Mutating a helical minibinder against a DUF1330 domain-containing protein

This site on a DUF1330 domain-containing protein from Pseudomonadota posed a problem of mixed chemistry. Its helices present proline, alanine, leucine and methionine among glutamates and lysines, so a binder has to cover nonpolar surface while leaving the nearby charges either paired or exposed to water.

Target sequence: MSAYLIFVVHSAHDKALLQKYRDEAIPVVKSQGVKFFAGPVINAALENGPVDSSVVLEFPTVEDAQAWYKSPEYEPLKAMRQAAATSTTFIVESWPEGL

Starting binder, 92 residues: SLEYRIRYFQQRIRLLEQDYEDVQDSQRSTSRLLQRLQQSGDDSPKTQRRIELAREVLRLLVVRLQQIVREIPRDKRIVRRLQRELAREQQQ

The two are predicted to dock like this:
Amino acid sequence: MSAYLIFVVHSAHDKALLQKYRDEAIPVVKSQGVKFFAGPVINAALENGPVDSSVVLEFPTVEDAQAWYKSPEYEPLKAMRQAAATSTTFIVESWPEGL
Amino acid sequence: SLEYRIRYFQQRIRLLEQDYEDVQDSQRSTSRLLQRLQQSGDDSPKTQRRIELAREVLRLLVVRLQQIVREIPRDKRIVRRLQRELAREQQQ
Repeated sequence: MSAYLIFVVHSAHDKALLQKYRDEAIPVVKSQGVKFFAGPVINAALENGPVDSSVVLEFPTVEDAQAWYKSPEYEPLKAMRQAAATSTTFIVESWPEGL
Repeated sequence: SLEYRIRYFQQRIRLLEQDYEDVQDSQRSTSRLLQRLQQSGDDSPKTQRRIELAREVLRLLVVRLQQIVREIPRDKRIVRRLQRELAREQQQ
């Protein structure tokens, strides 16, 4: 079973700061062994918006994703993202095996 | 249409209200992190870089909160204006 931490950026009022966030967050994600599962380019915007970008990170469990999101290493980067953009974040678990 | 534009700004207001709460939460947690780092007694270059980053982002969060405080009432005024315009069109 896996869990997915999903970021949806609706709009970025400070694109340079958002890029700084991404440049700084990528090494942190990689150093912690967290998997970049999908993103960041929106290939098609289908319903409701706005959507600017989305990143999906994969974790072994929901608890691992929550701990990462609240970690001291991510905390200031989370703040940088929030200063640069309006976004929605959430965690979903993979479907039960057998679906 | 006026109806579409009204919905657009109403959605912006909801997202900005959510942002305000999330930014405040991050401000509090980043302040706690900064305090822990400053009280750690660890003078290493890694810890000093983390202190600098935390201070920088706290300043940026203040600016963001100020932006949200201005934008929500501005968007609400736009919604009210568009609603009045729609009402006038429906009376014709």

Every structure and binding outcome here was predicted by computation, and none was measured.

The starting binder met the target with two helices. On helix 1, Asp19, Ser26 and Ser29 hydrogen-bonded to target Thr86, Gln82 and Glu75, respectively. On helix 2, Leu53, Val57 and Leu61 covered the target's Pro76, Ala79, Met80 and Ala83, while Leu60 met target Leu17 and Glu56 paired with target Lys20. Each step mutated the best design so far, called the parent, and was compared with it.

Judged against the parent, the L61Y variant's predicted hold on the target was far looser. Binder Leu61 had rested on target Ala79 and Ala83, and with tyrosine no reliable binding arrangement emerged. Alanines let a neighbouring helix come close, probably leaving too little room for a rigid ring.

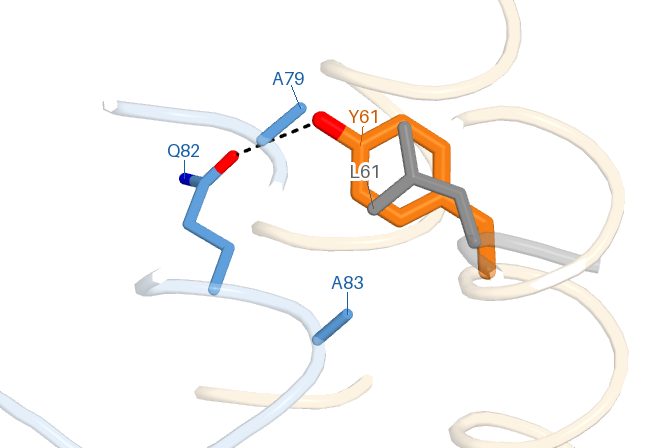
L61Y, with the old side chain gray, the new one orange, and target Ala79, Gln82 and Ala83 blue. Only one of the repeated predictions is pictured each time, with dashes for its possible hydrogen bonds; the discussion ignores those that don't recur across predictions.

What R50L did was boost predicted binding greatly, and this variant became the parent. Arginine had grazed target Pro72, and leucine only brushed Pro72, Glu73 and Pro76. Nearby, however, binder Leu33 gained contact with target Pro72 and Glu75, and binder Lys46 formed a salt bridge with target Glu73. A shorter, uncharged side chain may have let its neighbours settle closer.

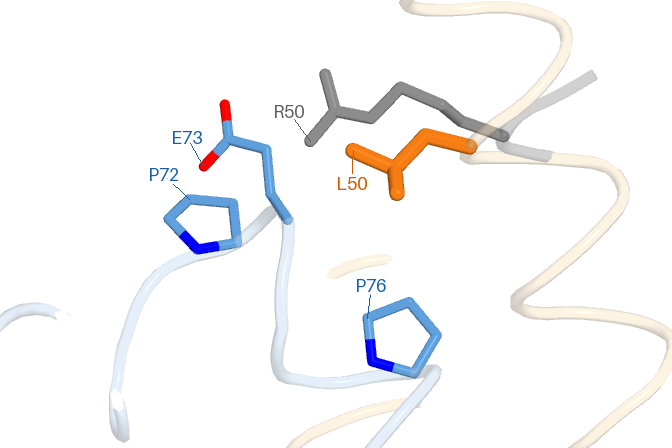
R50L beside target Pro72, Glu73 and Pro76.

In our computational screen, L33M+V57L was predicted to weaken binding sharply. Methionine lost Leu33's contacts with target Pro72 and Glu75. Leucine at 57 kept target Pro76 and Met80 but lost Ala79, and the binder's Lys46 salt bridge also disappeared. Either replacement could have upset the close fit.

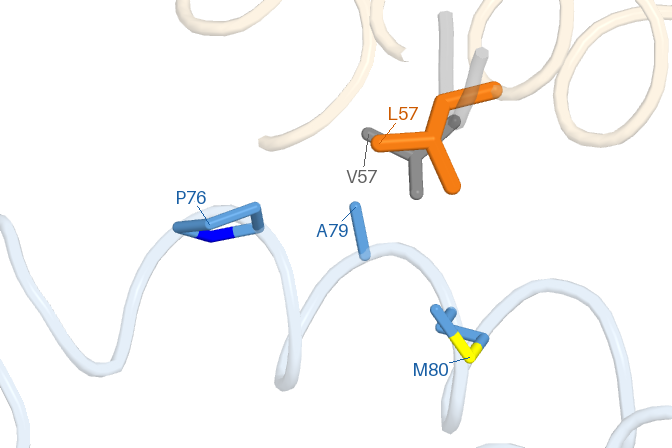
V57L beside target Pro76, Ala79 and Met80.

S26Y+L60W greatly weakened modelled binding. Binder Ser26 had hydrogen-bonded to target Gln82, and Leu60 had lain against target Leu17. The variant could not be placed with confidence, which suggested crowding by one or both aromatic rings.

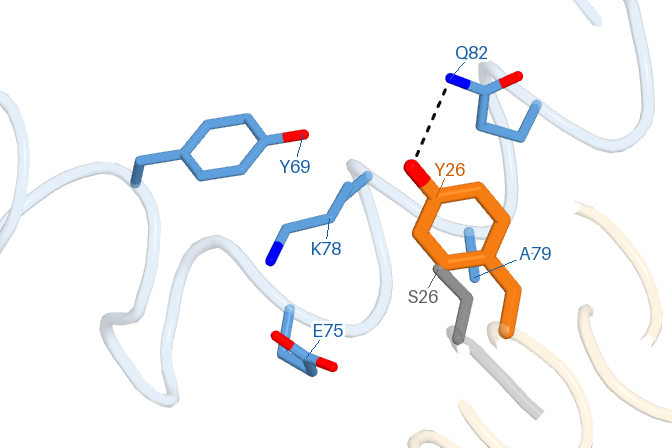
S26Y among target Tyr69, Glu75, Lys78, Ala79 and Gln82.

With D19L+L60Y in the binder, binding was expected to stay about the same, and the parent was retained. Leucine gave up aspartate's hydrogen bond to target Thr86 but lay against both Thr86 and Gln82. Tyrosine kept the contact with target Leu17, and helix 1 added contacts with target Glu75, Pro76 and Ala79. Gains and losses may have cancelled.

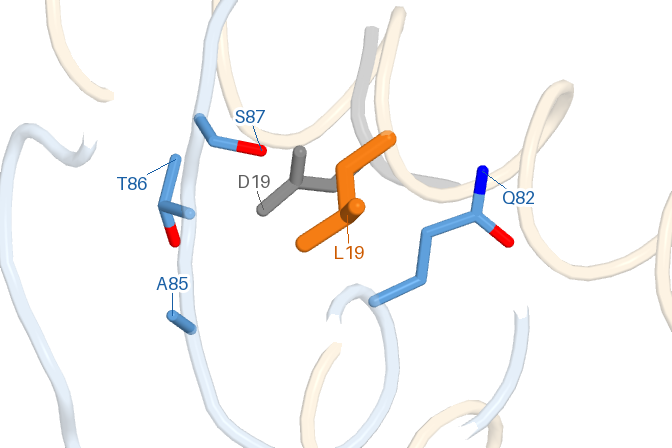
D19L near target Gln82, Ala85, Thr86 and Ser87.

Compared with the parent, L16Y+Q67S had a looser predicted hold. Binder Leu16 had only skimmed target Thr86, whereas Gln67 had hydrogen-bonded to target His13. Neither replacement kept a lasting contact. Serine was probably too short to reach the histidine, though the tyrosine may also have contributed.

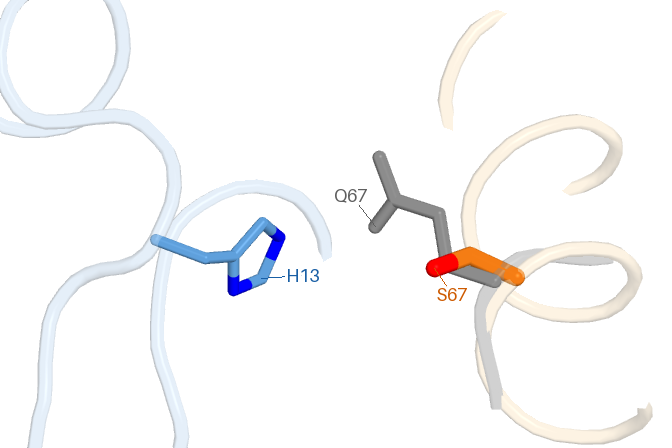
Q67S beside target His13.

The effect of A54V+L60V was a large drop in predicted binding. Binder Ala54 had sat at the edge of target Pro76 and Leu60 against target Leu17, but the variant gave no dependable complex. Valine adds bulk at 54, shortens the reach at 60 and suits helices less well than either original residue, any of which could have mattered.

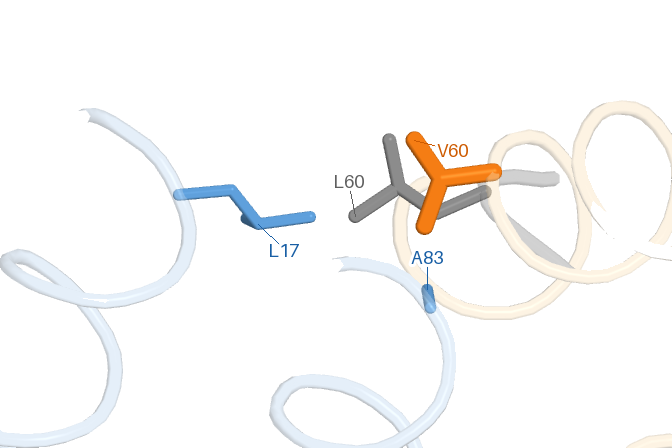
L60V near target Leu17 and Ala83.

The screen predicted much weaker binding for V23H. Binder Val23 had made only glancing contact with target Gln82, yet histidine left the binder without a convincing placement. So light a contact did not explain the size of the loss, although the larger, polar ring may not have fitted.

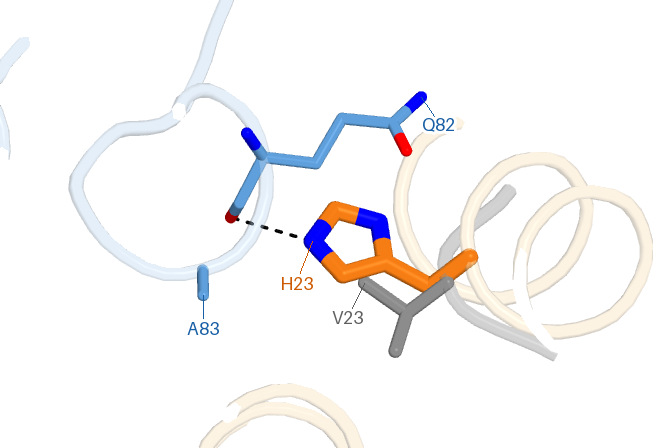
V23H near target Gln82 and Ala83.

D22S+L60I weakened computed binding. Binder position 22 still grazed target Gln82, and isoleucine still met target Leu17. Elsewhere, binder Leu15 and Asp19 lost packing against the target's strands, and binder Glu56 came near the like charge of target Glu24. The binder seemed to have shifted, for which neither mutation could be singled out.

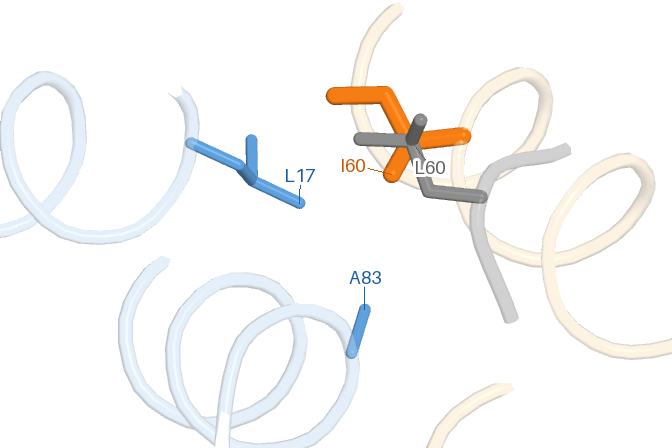
L60I near target Leu17 and Ala83.

Once D19Q+L53H was introduced, binding was expected to weaken greatly. Binder Asp19 had hydrogen-bonded to target Thr86, and Leu53 had covered target Pro76 and Leu77. No trustworthy arrangement remained. Putting polar histidine on that nonpolar patch was a plausible cause, but it was not tested alone.

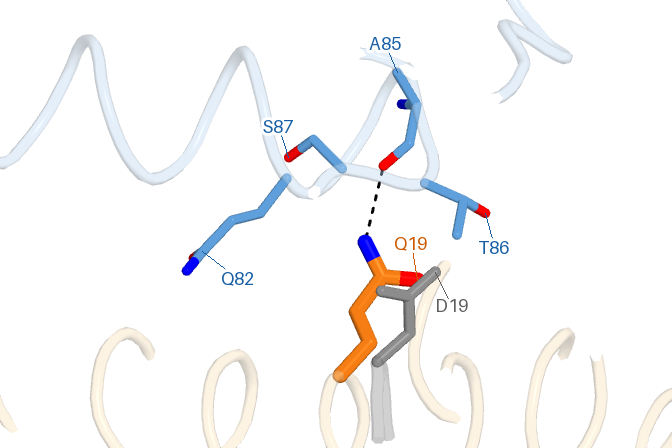
D19Q near target Gln82, Ala85, Thr86 and Ser87.

Against the parent, the L60W variant's modelled grip was far looser. Tryptophan kept leucine's contact with target Leu17 and also reached Lys20 and Met80, but the salt bridge between binder Glu56 and target Lys20 was lost. The large ring apparently intruded on that pair, so touching more of the target brought no net benefit.

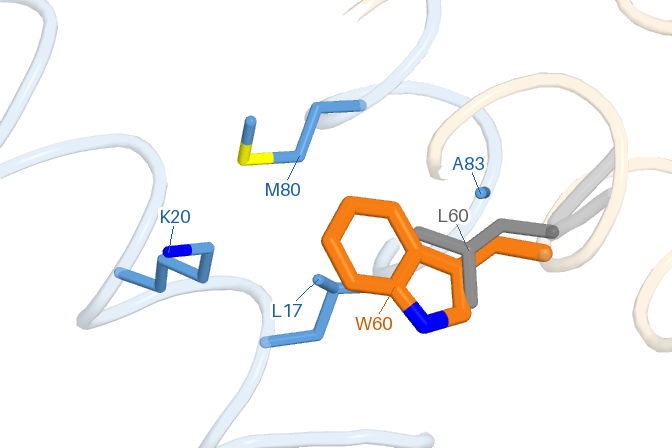
L60W among target Leu17, Lys20, Met80 and Ala83.

What L33K did was cut predicted binding severely. Binder Leu33 had lain across target Pro72 and Glu75, and the lysine variant found no well-defined position. Although lysine could in principle pair with the glutamate, this spot seemed to favor leucine's branched, nonpolar surface.

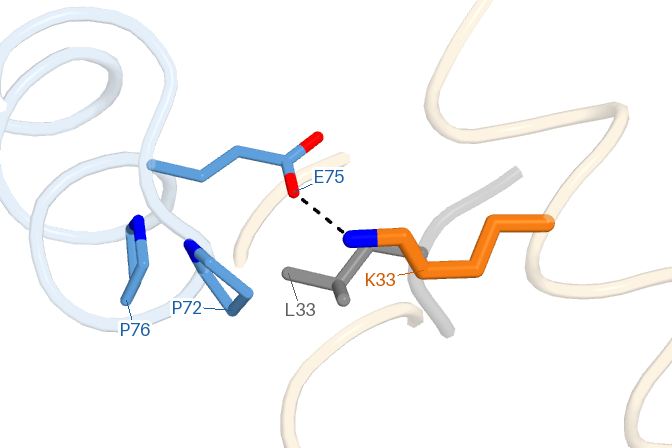
L33K beside target Pro72, Glu75 and Pro76.

In the screen, Y8Q+A54K was predicted to weaken binding greatly. Glutamine lost Tyr8's contact with target Pro50. Lysine, replacing an alanine that had skirted target Pro76, made a salt bridge with target Glu75. Meanwhile binder Ser29 lost its hydrogen bond to that glutamate and Leu33 left target Pro72, so the new pair may have displaced better interactions.

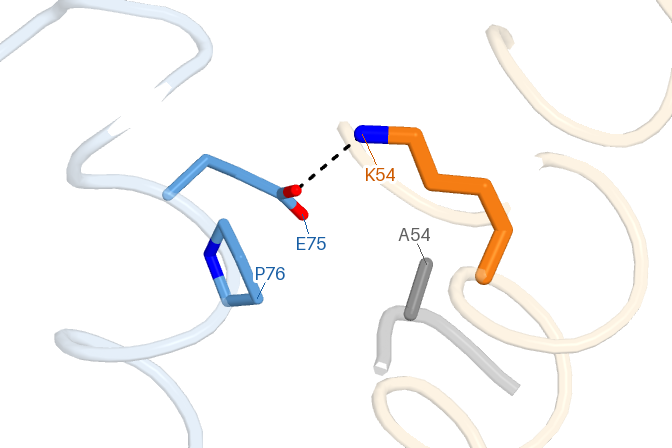
A54K beside target Glu75 and Pro76.

Y8G+L15A strengthened predicted binding and was carried forward. Glycine gave up target Pro50, and alanine kept only a trace of contact with target Thr86, where leucine had met both His10 and Thr86. Hydrogen bonds from binder Arg64 to target Thr86 and from Gln67 to target His13 also went. In exchange, binder Val23 settled against target Gln82 and Ser26 against target Ala79. Trimming this end of helix 1 may have seated its middle better, though the two mutations' shares were unknown.

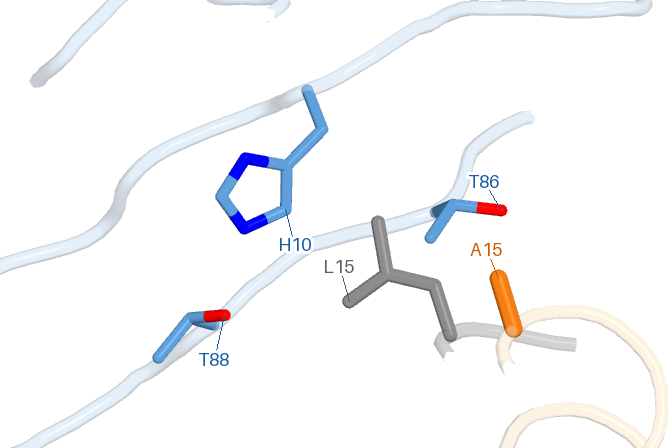
L15A near target His10, Thr86 and Thr88.

With T30K+L50S introduced, binding was expected to fall steeply. Binder Thr30 had lightly met target Glu75, Pro76 and Ala79, and Leu50 had bordered the same proline. The variant had no reliable bound structure. Lysine may have been too long, or serine too small and polar to cover this surface.

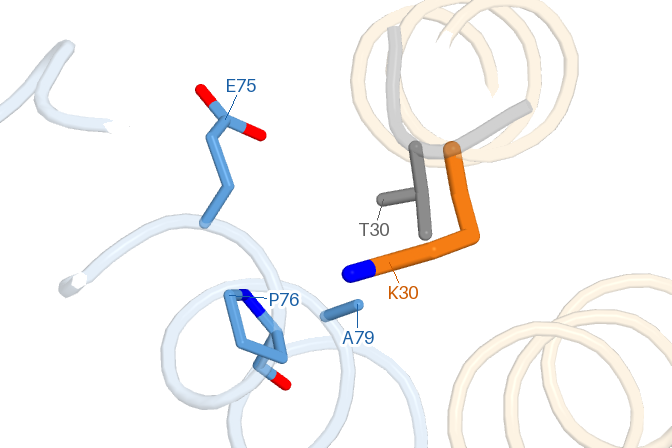
T30K near target Glu75, Pro76 and Ala79.

Relative to the parent, the predicted hold of L50F was far looser. Phenylalanine pressed against target Glu73, which leucine had only brushed, and binder Lys46 lost both its packing and its salt bridge there. As with L60W, an aromatic ring appeared to win contact at the expense of a charge pair.

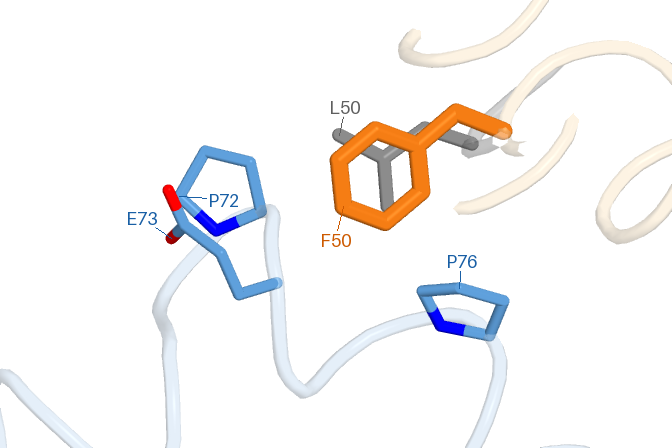
L50F beside target Pro72, Glu73 and Pro76.

Q39A+Q48R basically left predicted binding as it was, and the parent stayed. Neither binder position had a persistent contact with the target before or after, consistent with both lying outside the interface.

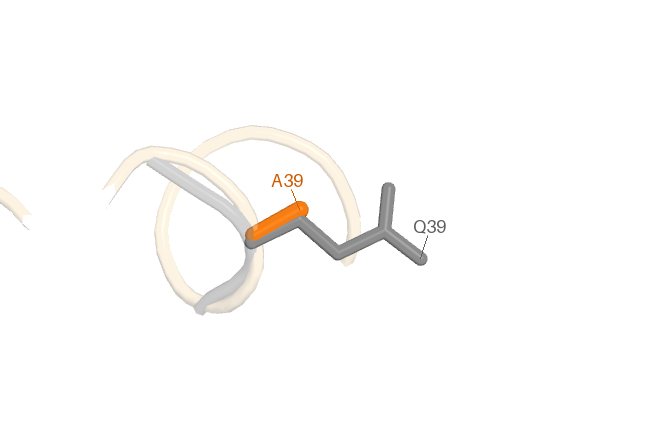
Q39A, with no target residue close enough to be drawn.

Our screen predicted that K46R+A54S strengthened binding, and both mutations were kept. Arginine preserved the salt bridge with target Glu73, though not lysine's packing against it, and serine grazed target Pro76 as alanine had. Binder Leu50 now rested fully on target Pro72. That closer seating may explain the gain, which could not be assigned to either mutation alone.

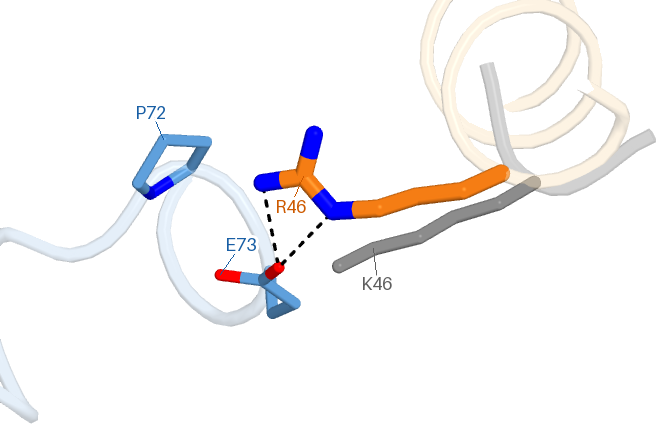
K46R beside target Pro72 and Glu73.

The best design overall carried Y8G+L15A+K46R+R50L+A54S. It was predicted to bind far better than the start, and its interface was modelled with confidence.

Final sequence: SLEYRIRGFQQRIRALEQDYEDVQDSQRSTSRLLQRLQQSGDDSPRTQRLIELSREVLRLLVVRLQQIVREIPRDKRIVRRLQRELAREQQQ

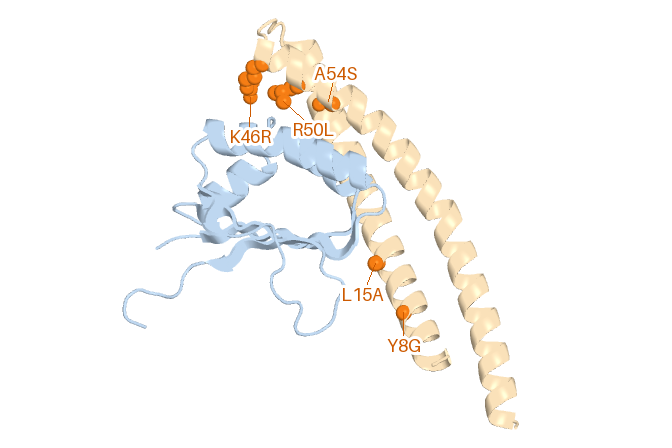
The whole final complex, with the target pale blue, the binder pale orange, and side chains that differ from the start as orange spheres.

The predictions favored a binder that laid aliphatic side chains over the target's prolines and alanines. Binder Leu33 and Leu50 covered target Pro72, while Leu53, Val57 and Leu61 followed the target helix from Pro76 to Ala83, with Val23 against target Gln82 and Leu60 against target Leu17. Polar partners surrounded this core. Binder Asp19, Ser26, Ser29 and Arg64 hydrogen-bonded to target Thr86, Gln82, Glu75 and His13, respectively, and salt bridges joined binder Arg46 to target Glu73 and binder Glu56 to target Lys20. Small residues were favored at binder positions 8, 15 and 54, although that evidence came only from paired mutations.

The predictions disfavored lysine at binder position 33, arginine or phenylalanine at 50, histidine at 23, tyrosine at 61 and tryptophan at 60. Rings were not excluded everywhere, since tyrosine at 60 was tolerated alongside D19L. The changes to avoid were those that put charge on the nonpolar core or added bulk at the cost of an existing salt bridge.